Designing a nanobody against a bacterial response regulator

How does a protein grip a surface where oily side chains lie among charged ones? That is the problem posed by this site on a bacterial response regulator. Its helices display phenylalanine, proline, leucine and isoleucine alongside aspartates, glutamates and an arginine. Covering a nonpolar group releases water and is usually favorable, whereas covering a charge is costly unless the binder offers it a partner.

The target sequence is: MTPKKVLIIDDEVDLVETIRFPLELEGFRVLAAYNGEEGLSQARNEHPDLILLDLMLPKLDGYKVCRLLKFDERYKHIPIFMLTAKTQEKDKILGKETGADEYFTKPFDIDELIAKIKSNLSI

The starting nanobody is: QLQLVESGGGLVQAGGSLRLSCTASGSTRYMGWFRQGPGKEREFVAVIDVGSGSTYYVDSVKGRFTISRDNAKNTLYLQMNSLKSEDTAVYYCAAIPKEPGSWTLYWGKGTRVTVSS

Folding the sequences together gives this model.
């Protein structure tokens, strides 16, 4: 059985690797991108089953990455979970307008994040 | 606060073996190995869940590398067999403490592995 792929798009390297450990031990294959341009490219080329996306990314911000994927018929089916330190209502409204499926505020419980990923993927 | 000390690196011929060790100063939830080759980004190699013993490896090392742990010594090992020149790197031990709610990733200083033809 092919493992589900999770793409993490976040420029905080230590956070990415902190999420990678438990995800890979749960049987996910983890892909990582550290800026928006790399993240968008991998999202299009690697066919991830779910994307974890930070809003504040170098080169191409997370809102734009989400919009470019969700408003493209080829990729709009991929669930996108936003990870952000931003808690203001305007940030949540903008996230919803770009089509994100879930929204997590940093810092978050990684066990809860994994449980939500599994629920979204029906596993 | 969590301190990680690696050892076991060195110069080895292609096809040879090395065993790396990493001793942690405190309780850990996950321990793993990363490596950084010349001119490359640091990359994941392997991880172990300290509690369950479950392991995961990057595809490029599957079948050649084995991660294991001695719980009594609080020591992580990486057995590296059938070494290739591409495995030349500084190998870093990494760990997440056992403390509930702590998701801080701690790093060792690294140990150098050089694989010569």
């Amino acid at each position: 059985m092919t493992p589900k792929k999770v793409l993490i798009i976040d420029d905080e390297v230590d956070l990415v690797e902190t999420i990678r450990f438990p995800l890979e031990l749960e049987g996910f294959r983890v892909l990582a991108a550290y800026n928006g341009e790399e993240g968008l490219s991998q999202a299009r080329n690697e066919h991830p089953d779910l994307i974890l996306l930070d809003l504040m990314l170098p080169k191409l911000d997370g809102y734009k990455v989400c919009r470019l994927l969700k408003f493209d018929e080829r990729y709009k089916h991929i669930p996108i979970f936003m990870l952000t330190a931003k808690t203001q209502e305007k940030d949540k409204i903008l996230g919803k307008e770009t089509g994100a499926d879930e929204y997590f505020t940093k810092p978050f419980d990684i066990d809860e994040l994994i449980a939500k990923i599994k629920s979204n993927l029906s596993i | 606060q969590l301190q990680l000390v690696e050892s076991g690196g060195g110069l080895v011929q292609a096809g040879g073996s090395l065993r790396l060790s990493c001793t942690a100063s405190g309780s850990t939830r996950y321990m793993g190995w990363f490596r950084q080759g010349p001119g490359k980004e640091r990359e994941f190699v392997a991880v172990i869940d300290v509690g369950s013993g479950s392991t995961y490896y990057v595809d490029s090392v599957k079948g050649r590398f084995t991660i294991s742990r001695d719980n009594a010594k609080n020591t992580l090992y990486l057995q590296m067999n059938s070494l290739k020149s591409e495995d030349t790197a500084v190998y870093y031990c990494a760990a997440i403490p056992k403390e509930p709610g702590s998701w801080t990733l701690y790093w060792g200083k690294g140990t150098r592995v050089t694989v010569s033809s």

Residues are numbered sequentially along each chain, not by an antibody convention. Every structure and outcome here comes from prediction, and none has been measured.

In the starting model, the binder's Tyr30, Phe34, Phe44, Val47, Ile96 and Leu105 gather around target Phe21. Binder Trp103 lies against target Thr18 and Ile110, and binder Arg29 forms a salt bridge with target Asp111. Each variant is made from, and compared with, the best design so far, called the parent.

1. What happens when the binder takes R29Y, V47Y and W103H together? The variant comes out behind in the prediction. In the parent, Arg29 pairs with target Asp111, Val47 rests on target Phe21 and Leu25, and Trp103 makes a backbone hydrogen bond to target Thr18. The substitutions remove a charge, enlarge a compact side chain and shrink a large ring. The variant cannot be placed reliably on the target, so we cannot tell which change matters most.

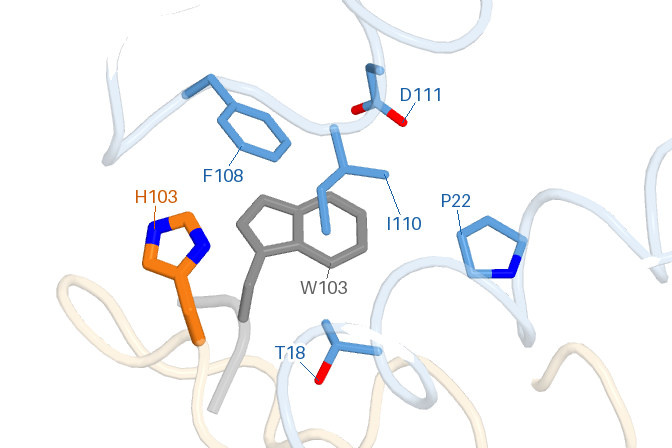
W103H is shown with the variant laid onto the parent's pose near target Thr18, Pro22 and Ile110, with the old side chain gray, the new one orange and the target's residues blue. Only one of the repeated predictions is pictured each time, with dashes for its possible hydrogen bonds; the text counts only contacts that most of the models share.

2. How does the combination V47F, W103M and L105T fare? The calculation disfavors it. Binder Leu105 had lain against target Glu17 and Phe21, and threonine offers them less nonpolar surface. Methionine replaces the rigid ring beside target Thr18 and Ile110 with a flexible chain, while phenylalanine needs more room than Val47 did. Any of these could contribute, and no dependable model of the complex emerges to separate them.

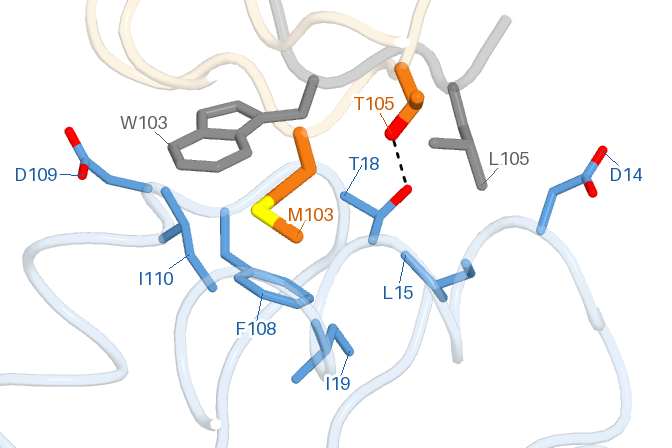
W103M and L105T are shown with target residues including Asp14, Thr18, Phe108 and Ile110.

3. What do G32L, D49Y and S54V do to the binder? They put it behind the parent in the prediction. Binder Gly32 only grazes target Phe21, and binder Asp49 and Ser54 only graze target Leu25. All three replacements add bulk, and the binding arrangement becomes uncertain. A light contact may not mean that there is room to fill, although the three effects are not isolated here.

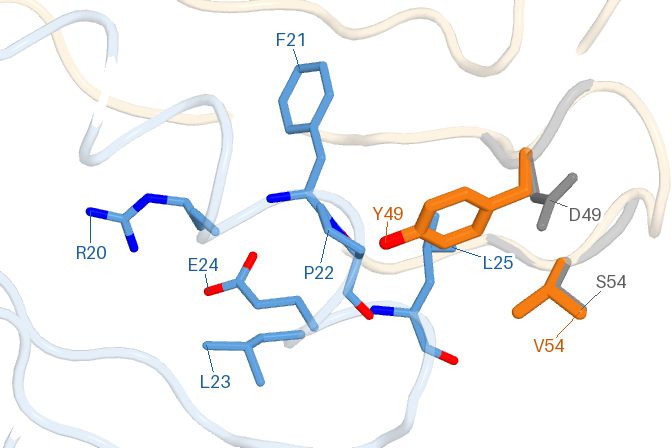
D49Y and S54V are laid onto the parent's pose beside the target stretch from Arg20 to Leu25.

4. Does the single substitution T55D make a difference? The prediction leaves it about level with the parent, and it is not carried forward. Threonine and aspartate alike merely brush target Leu25. Binder position 55 probably sits far enough toward the rim for the new charge to remain in water.

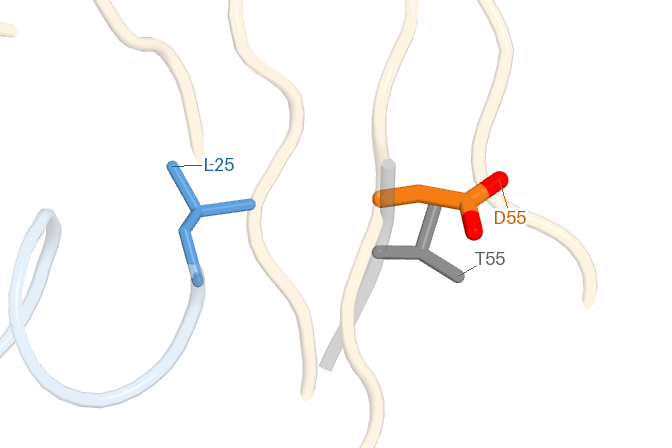
T55D is shown beside target Leu25.

5. What about three neighboring substitutions in the binder's third antigen-binding loop, S102Q, W103F and T104I? This variant comes out ahead in the prediction and becomes the parent. Phe103 keeps the contacts with target Thr18 and Ile110 and adds target Pro22. The backbone hydrogen bond to target Thr18 passes from binder residue 103 to Leu105, and binder Ala94 now meets target Phe21. Ile104 lightly touches target Thr18, while residue 102 still has no lasting contact. The smaller ring may let the loop settle better, but the credit belongs to the set.

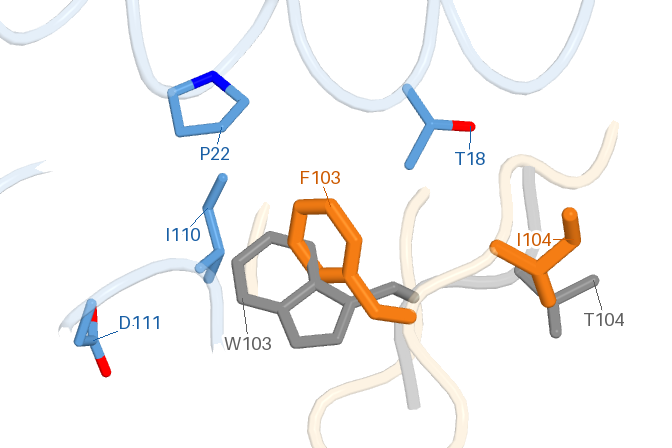
W103F and T104I are shown with target Thr18, Pro22, Ile110 and Asp111.

6. Where do D49N, Q102S and I104Y leave the design? They are disfavored by the calculation. Asn49 sits more firmly on target Leu25, Tyr104 skims target Leu15, Thr18 and Pro107, and Ser102 remains uninvolved. Binder Arg29 gains a salt bridge to target Asp109, and binder Tyr30 a hydrogen bond to target Asp111. However, the binder's Phe44, Ala94 and Phe103 lose their hold on target Arg20, Phe21 and Thr18, respectively. The new polar contacts apparently do not repay the lost packing.

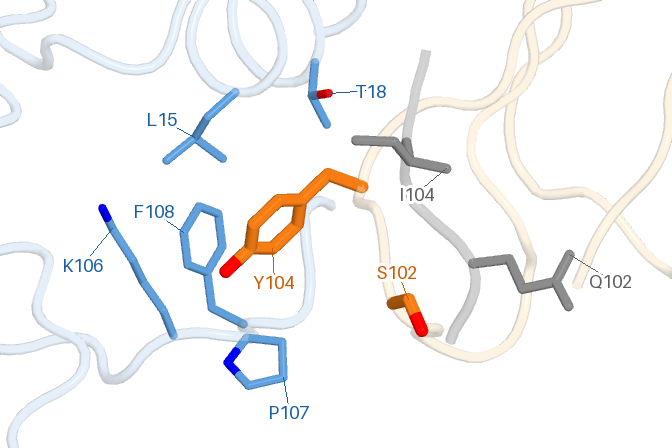
I104Y and Q102S are shown with target Leu15, Thr18, Lys106, Pro107 and Phe108.

7. What does D49Y do alone? It falls far behind in the prediction. Binder Asp49 has only a glancing contact with target Leu25, yet with tyrosine there the model finds no convincing placement. Since the similarly sized asparagine still allowed a defined complex in variant 6, the bulk of the ring is a likelier cause than the loss of charge.

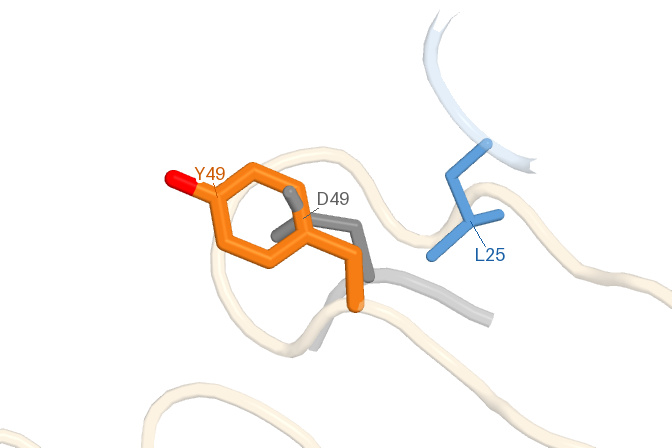
D49Y is shown next to target Leu25.

8. And if the binder takes F103V? The calculation disfavors the change. Phe103 spans target Thr18, Pro22 and Ile110, whereas the valine variant has no well-defined position on the target. Valine is nonpolar but short and branched, which suggests that this patch asks for reach or a flat ring as well as oiliness.

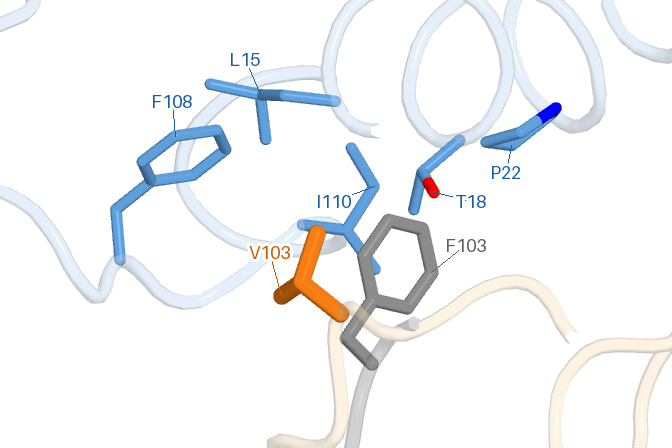
F103V is shown among target Leu15, Thr18, Pro22, Phe108 and Ile110.

9. How do R29P, V47L and L105W work out together? The variant lands far behind the parent in the prediction. Proline cannot preserve the salt bridge to target Asp111, and leucine changes the shape presented to target Phe21 and Leu25. Tryptophan must fit where Leu105 already lies against target Glu17, Thr18 and Phe21. Lost charge pairing and crowding are both plausible, but there is no trustworthy complex in which to check either.

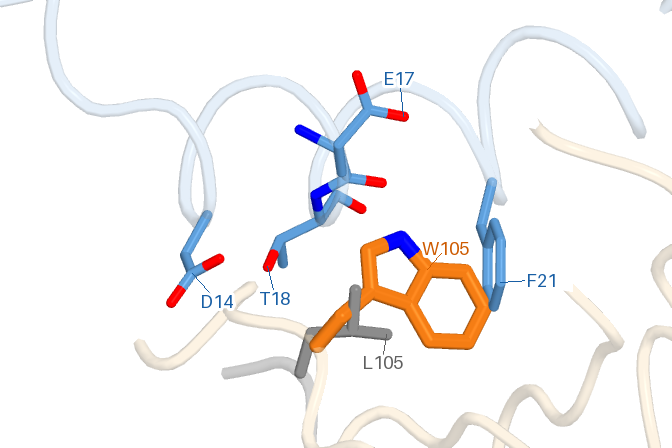
L105W is laid onto the parent's pose near target Asp14, Glu17, Thr18 and Phe21.

10. What follows from Y30W, G32L and Y56H? The calculation favors this variant, and all three substitutions pass into the parent. Trp30 retains target Pro22 and Leu25 and reaches target Ile110. Leu32 presses on target Phe21, while His56 loosens the contact that tyrosine had with target Glu24. The binder shifts, bringing its Phe103 against target Leu15 and Pro107 but taking its Val47 off target Phe21, among other changes. Added nonpolar surface may explain the gain, though we cannot assume that each substitution helps.

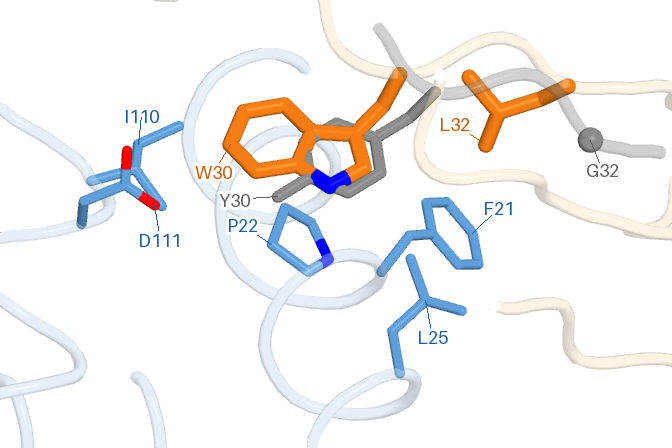
Y30W and G32L are shown with target Phe21, Pro22, Leu25, Ile110 and Asp111.

11. What happens when H56A trims a binder side chain to a methyl group? It comes out ahead in the prediction and is kept. His56 had only brushed target Glu24 and Leu25, but the binder moves again and Ala56 sits against target Phe21. That ring gains binder Trp30 and loses binder Leu32, Phe34 and Phe44, with Leu32 moving to target Thr18 and Phe34 to target Asp14. The benefit probably reflects this broad rearrangement more than the methyl contact alone.

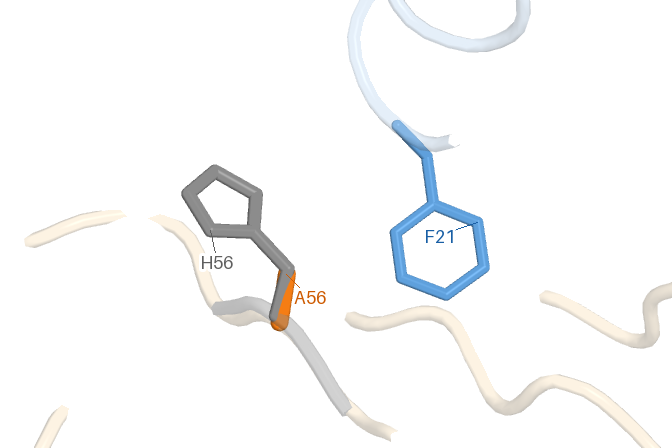
H56A is shown beside target Phe21, with the old binder laid onto the new pose.

12. What should we expect of R29M, S54T and G101S? The calculation strongly disfavors them. Methionine lacks the charge with which binder Arg29 pairs with target Asp111. Binder Ser54 had been close to target Phe21 and Leu25, and binder Gly101 close to target Pro107, Phe108 and Asp109, and both become larger. The variant has no reliable placement, so the missing salt bridge is only one suspect.

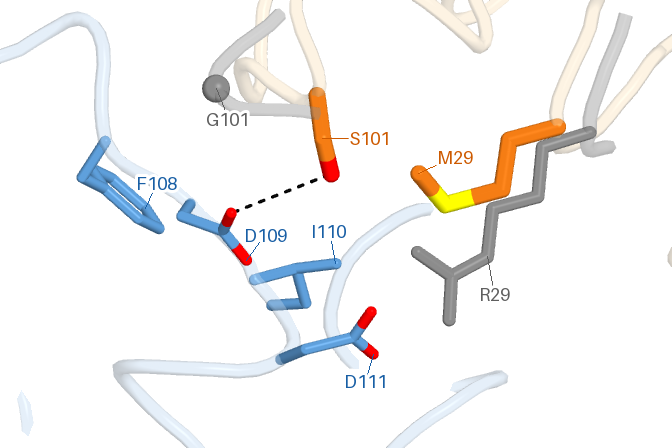
G101S and R29M are shown with target Phe108, Asp109, Ile110 and Asp111.

13. What is the effect of G101Y by itself? The variant comes out far behind in the prediction. Tyr101 leaves the target stretch from Pro107 to Asp109 and makes only a faint contact with target Ile110. As the binder shifts, its Trp30 and Val47 gain target Leu25, but its Phe34 loses target Asp14 and its Asp49 loses target Phe21. Glycine may permit a close approach or a loop shape that a side chain hinders, which would also fit variant 12.

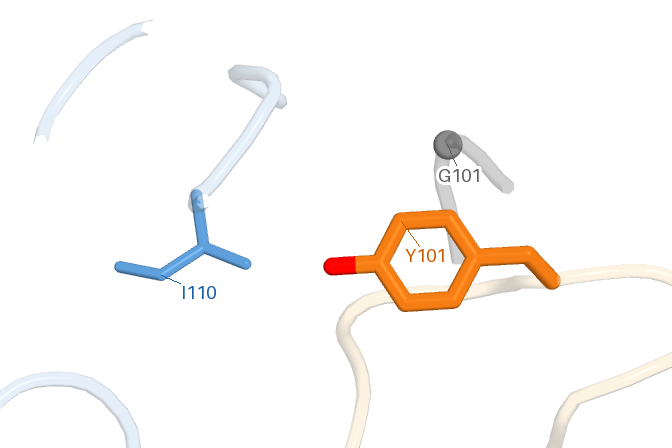
G101Y is shown near target Ile110, with the old binder laid onto the new pose.

14. What if L32G restores the binder's original glycine? This variant moves far ahead in the prediction and becomes the parent. Leu32 had rested on target Thr18, whereas Gly32 just grazes target Phe21. The binder repositions and gives up a salt bridge from its Arg42 to target Asp14, but its Phe34 returns to target Glu17 and Phe21 and its Trp30 regains target Leu25. Removing the leucine seems to let these aromatic neighbors seat themselves. A substitution that arrives in a favored group can thus be a burden in a later design.

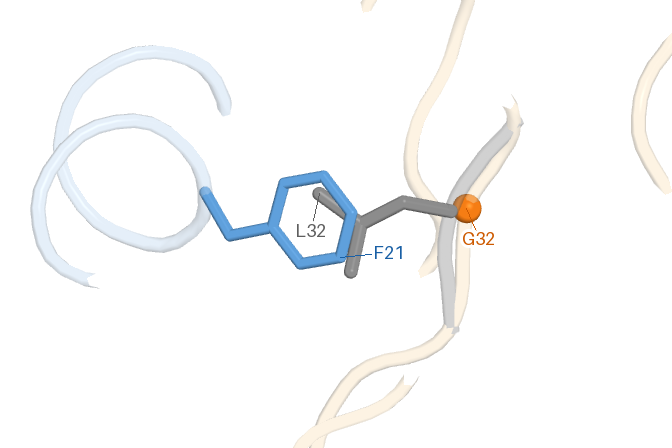
L32G is shown beside target Phe21, with the old binder laid onto the new pose.

15. How does V47Y fare on its own? It is strongly disfavored by the calculation. Binder Val47 fits against target Phe21 and Leu25, and with tyrosine no credible complex is found. Every variant that enlarges this valine has fallen behind, and this one isolates the position, suggesting a space suited to a compact side chain.

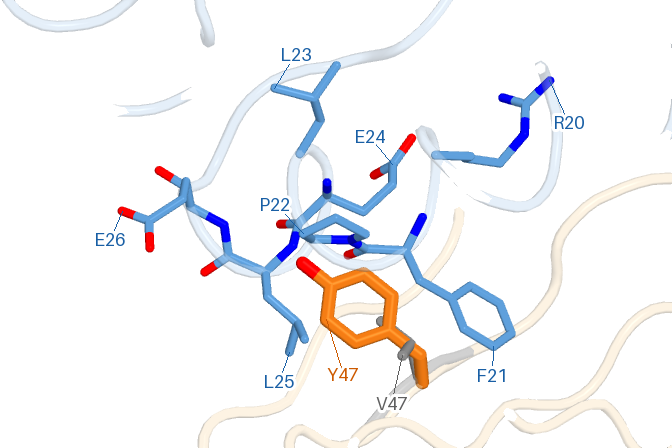
V47Y is laid onto the parent's pose along the target stretch from Arg20 to Glu26.

16. What comes of combining A56Y, F103D and I104Y? The prediction puts the variant far behind. In the parent, Ala56 meets target Glu24, Ile104 brushes target Thr18, and Phe103 nestles among target Thr18, Ile19, Phe108 and Ile110. Aspartate would bring a charge into that largely nonpolar patch, while the tyrosines add bulk. With the resulting arrangement uncertain, the contacts cannot apportion the loss.

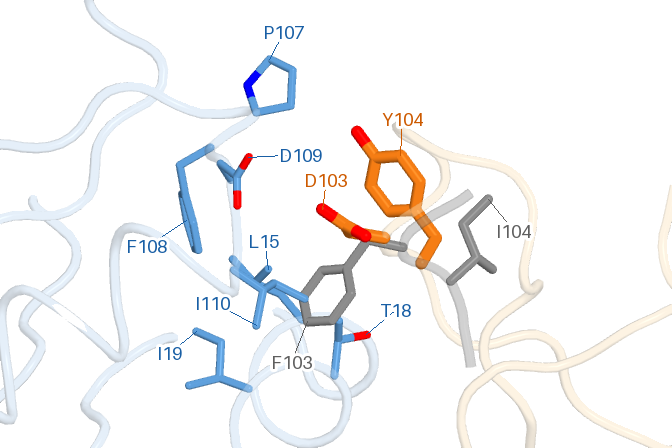
F103D and I104Y are shown with target residues including Thr18, Ile19, Phe108 and Ile110.

17. What does F103D do without the two tyrosines? It comes out behind in the prediction, though by less than variant 16. Asp103 retains target Ile110 but loses target Thr18, Ile19 and Phe108. A short carboxylate covers little nonpolar surface and is costly to remove from water. Taken with F103V, this points to a preference for an aromatic ring here.

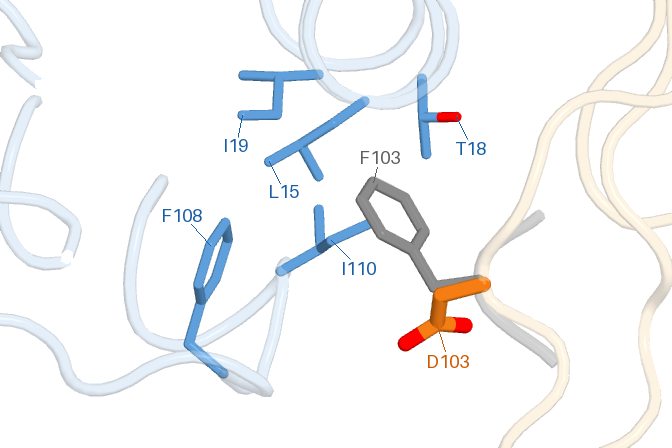
F103D is shown among target Leu15, Thr18, Ile19, Phe108 and Ile110.

The best design overall is variant 14, which differs from the start by Y30W, Y56A, S102Q, W103F and T104I. It comes out far ahead of the starting nanobody in the prediction, and its interface is modelled with confidence.

Its sequence is: QLQLVESGGGLVQAGGSLRLSCTASGSTRWMGWFRQGPGKEREFVAVIDVGSGSTAYVDSVKGRFTISRDNAKNTLYLQMNSLKSEDTAVYYCAAIPKEPGQFILYWGKGTRVTVSS

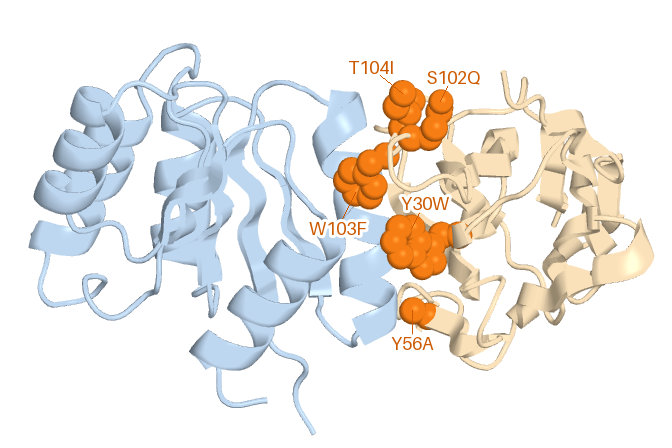
The whole final complex is shown with the target pale blue, the binder pale orange and the side chains that differ from the start as orange spheres.

So what does this target want from a binder? The predictions favor a nonpolar enclosure for target Phe21, built from the binder's Trp30, Phe34, Phe44, Val47, Ala94, Ile96 and Leu105. They also favor phenylalanine at binder position 103, covering target Thr18, Ile19, Phe108 and Ile110. Charge pairs flank this core, binder Arg29 with target Asp111 and binder Asp59 with the target's own Arg29, although no variant tests either pair alone.

Small side chains appear to matter as well. The calculation prefers a binder with glycine at 32 and 101, valine at 47, and alanine over histidine at 56. It disfavors tyrosine at 47, 49 or 101 and a short or charged residue at 103. The favored design places its rings on the target's nonpolar patches and keeps their neighbors small enough to let them settle.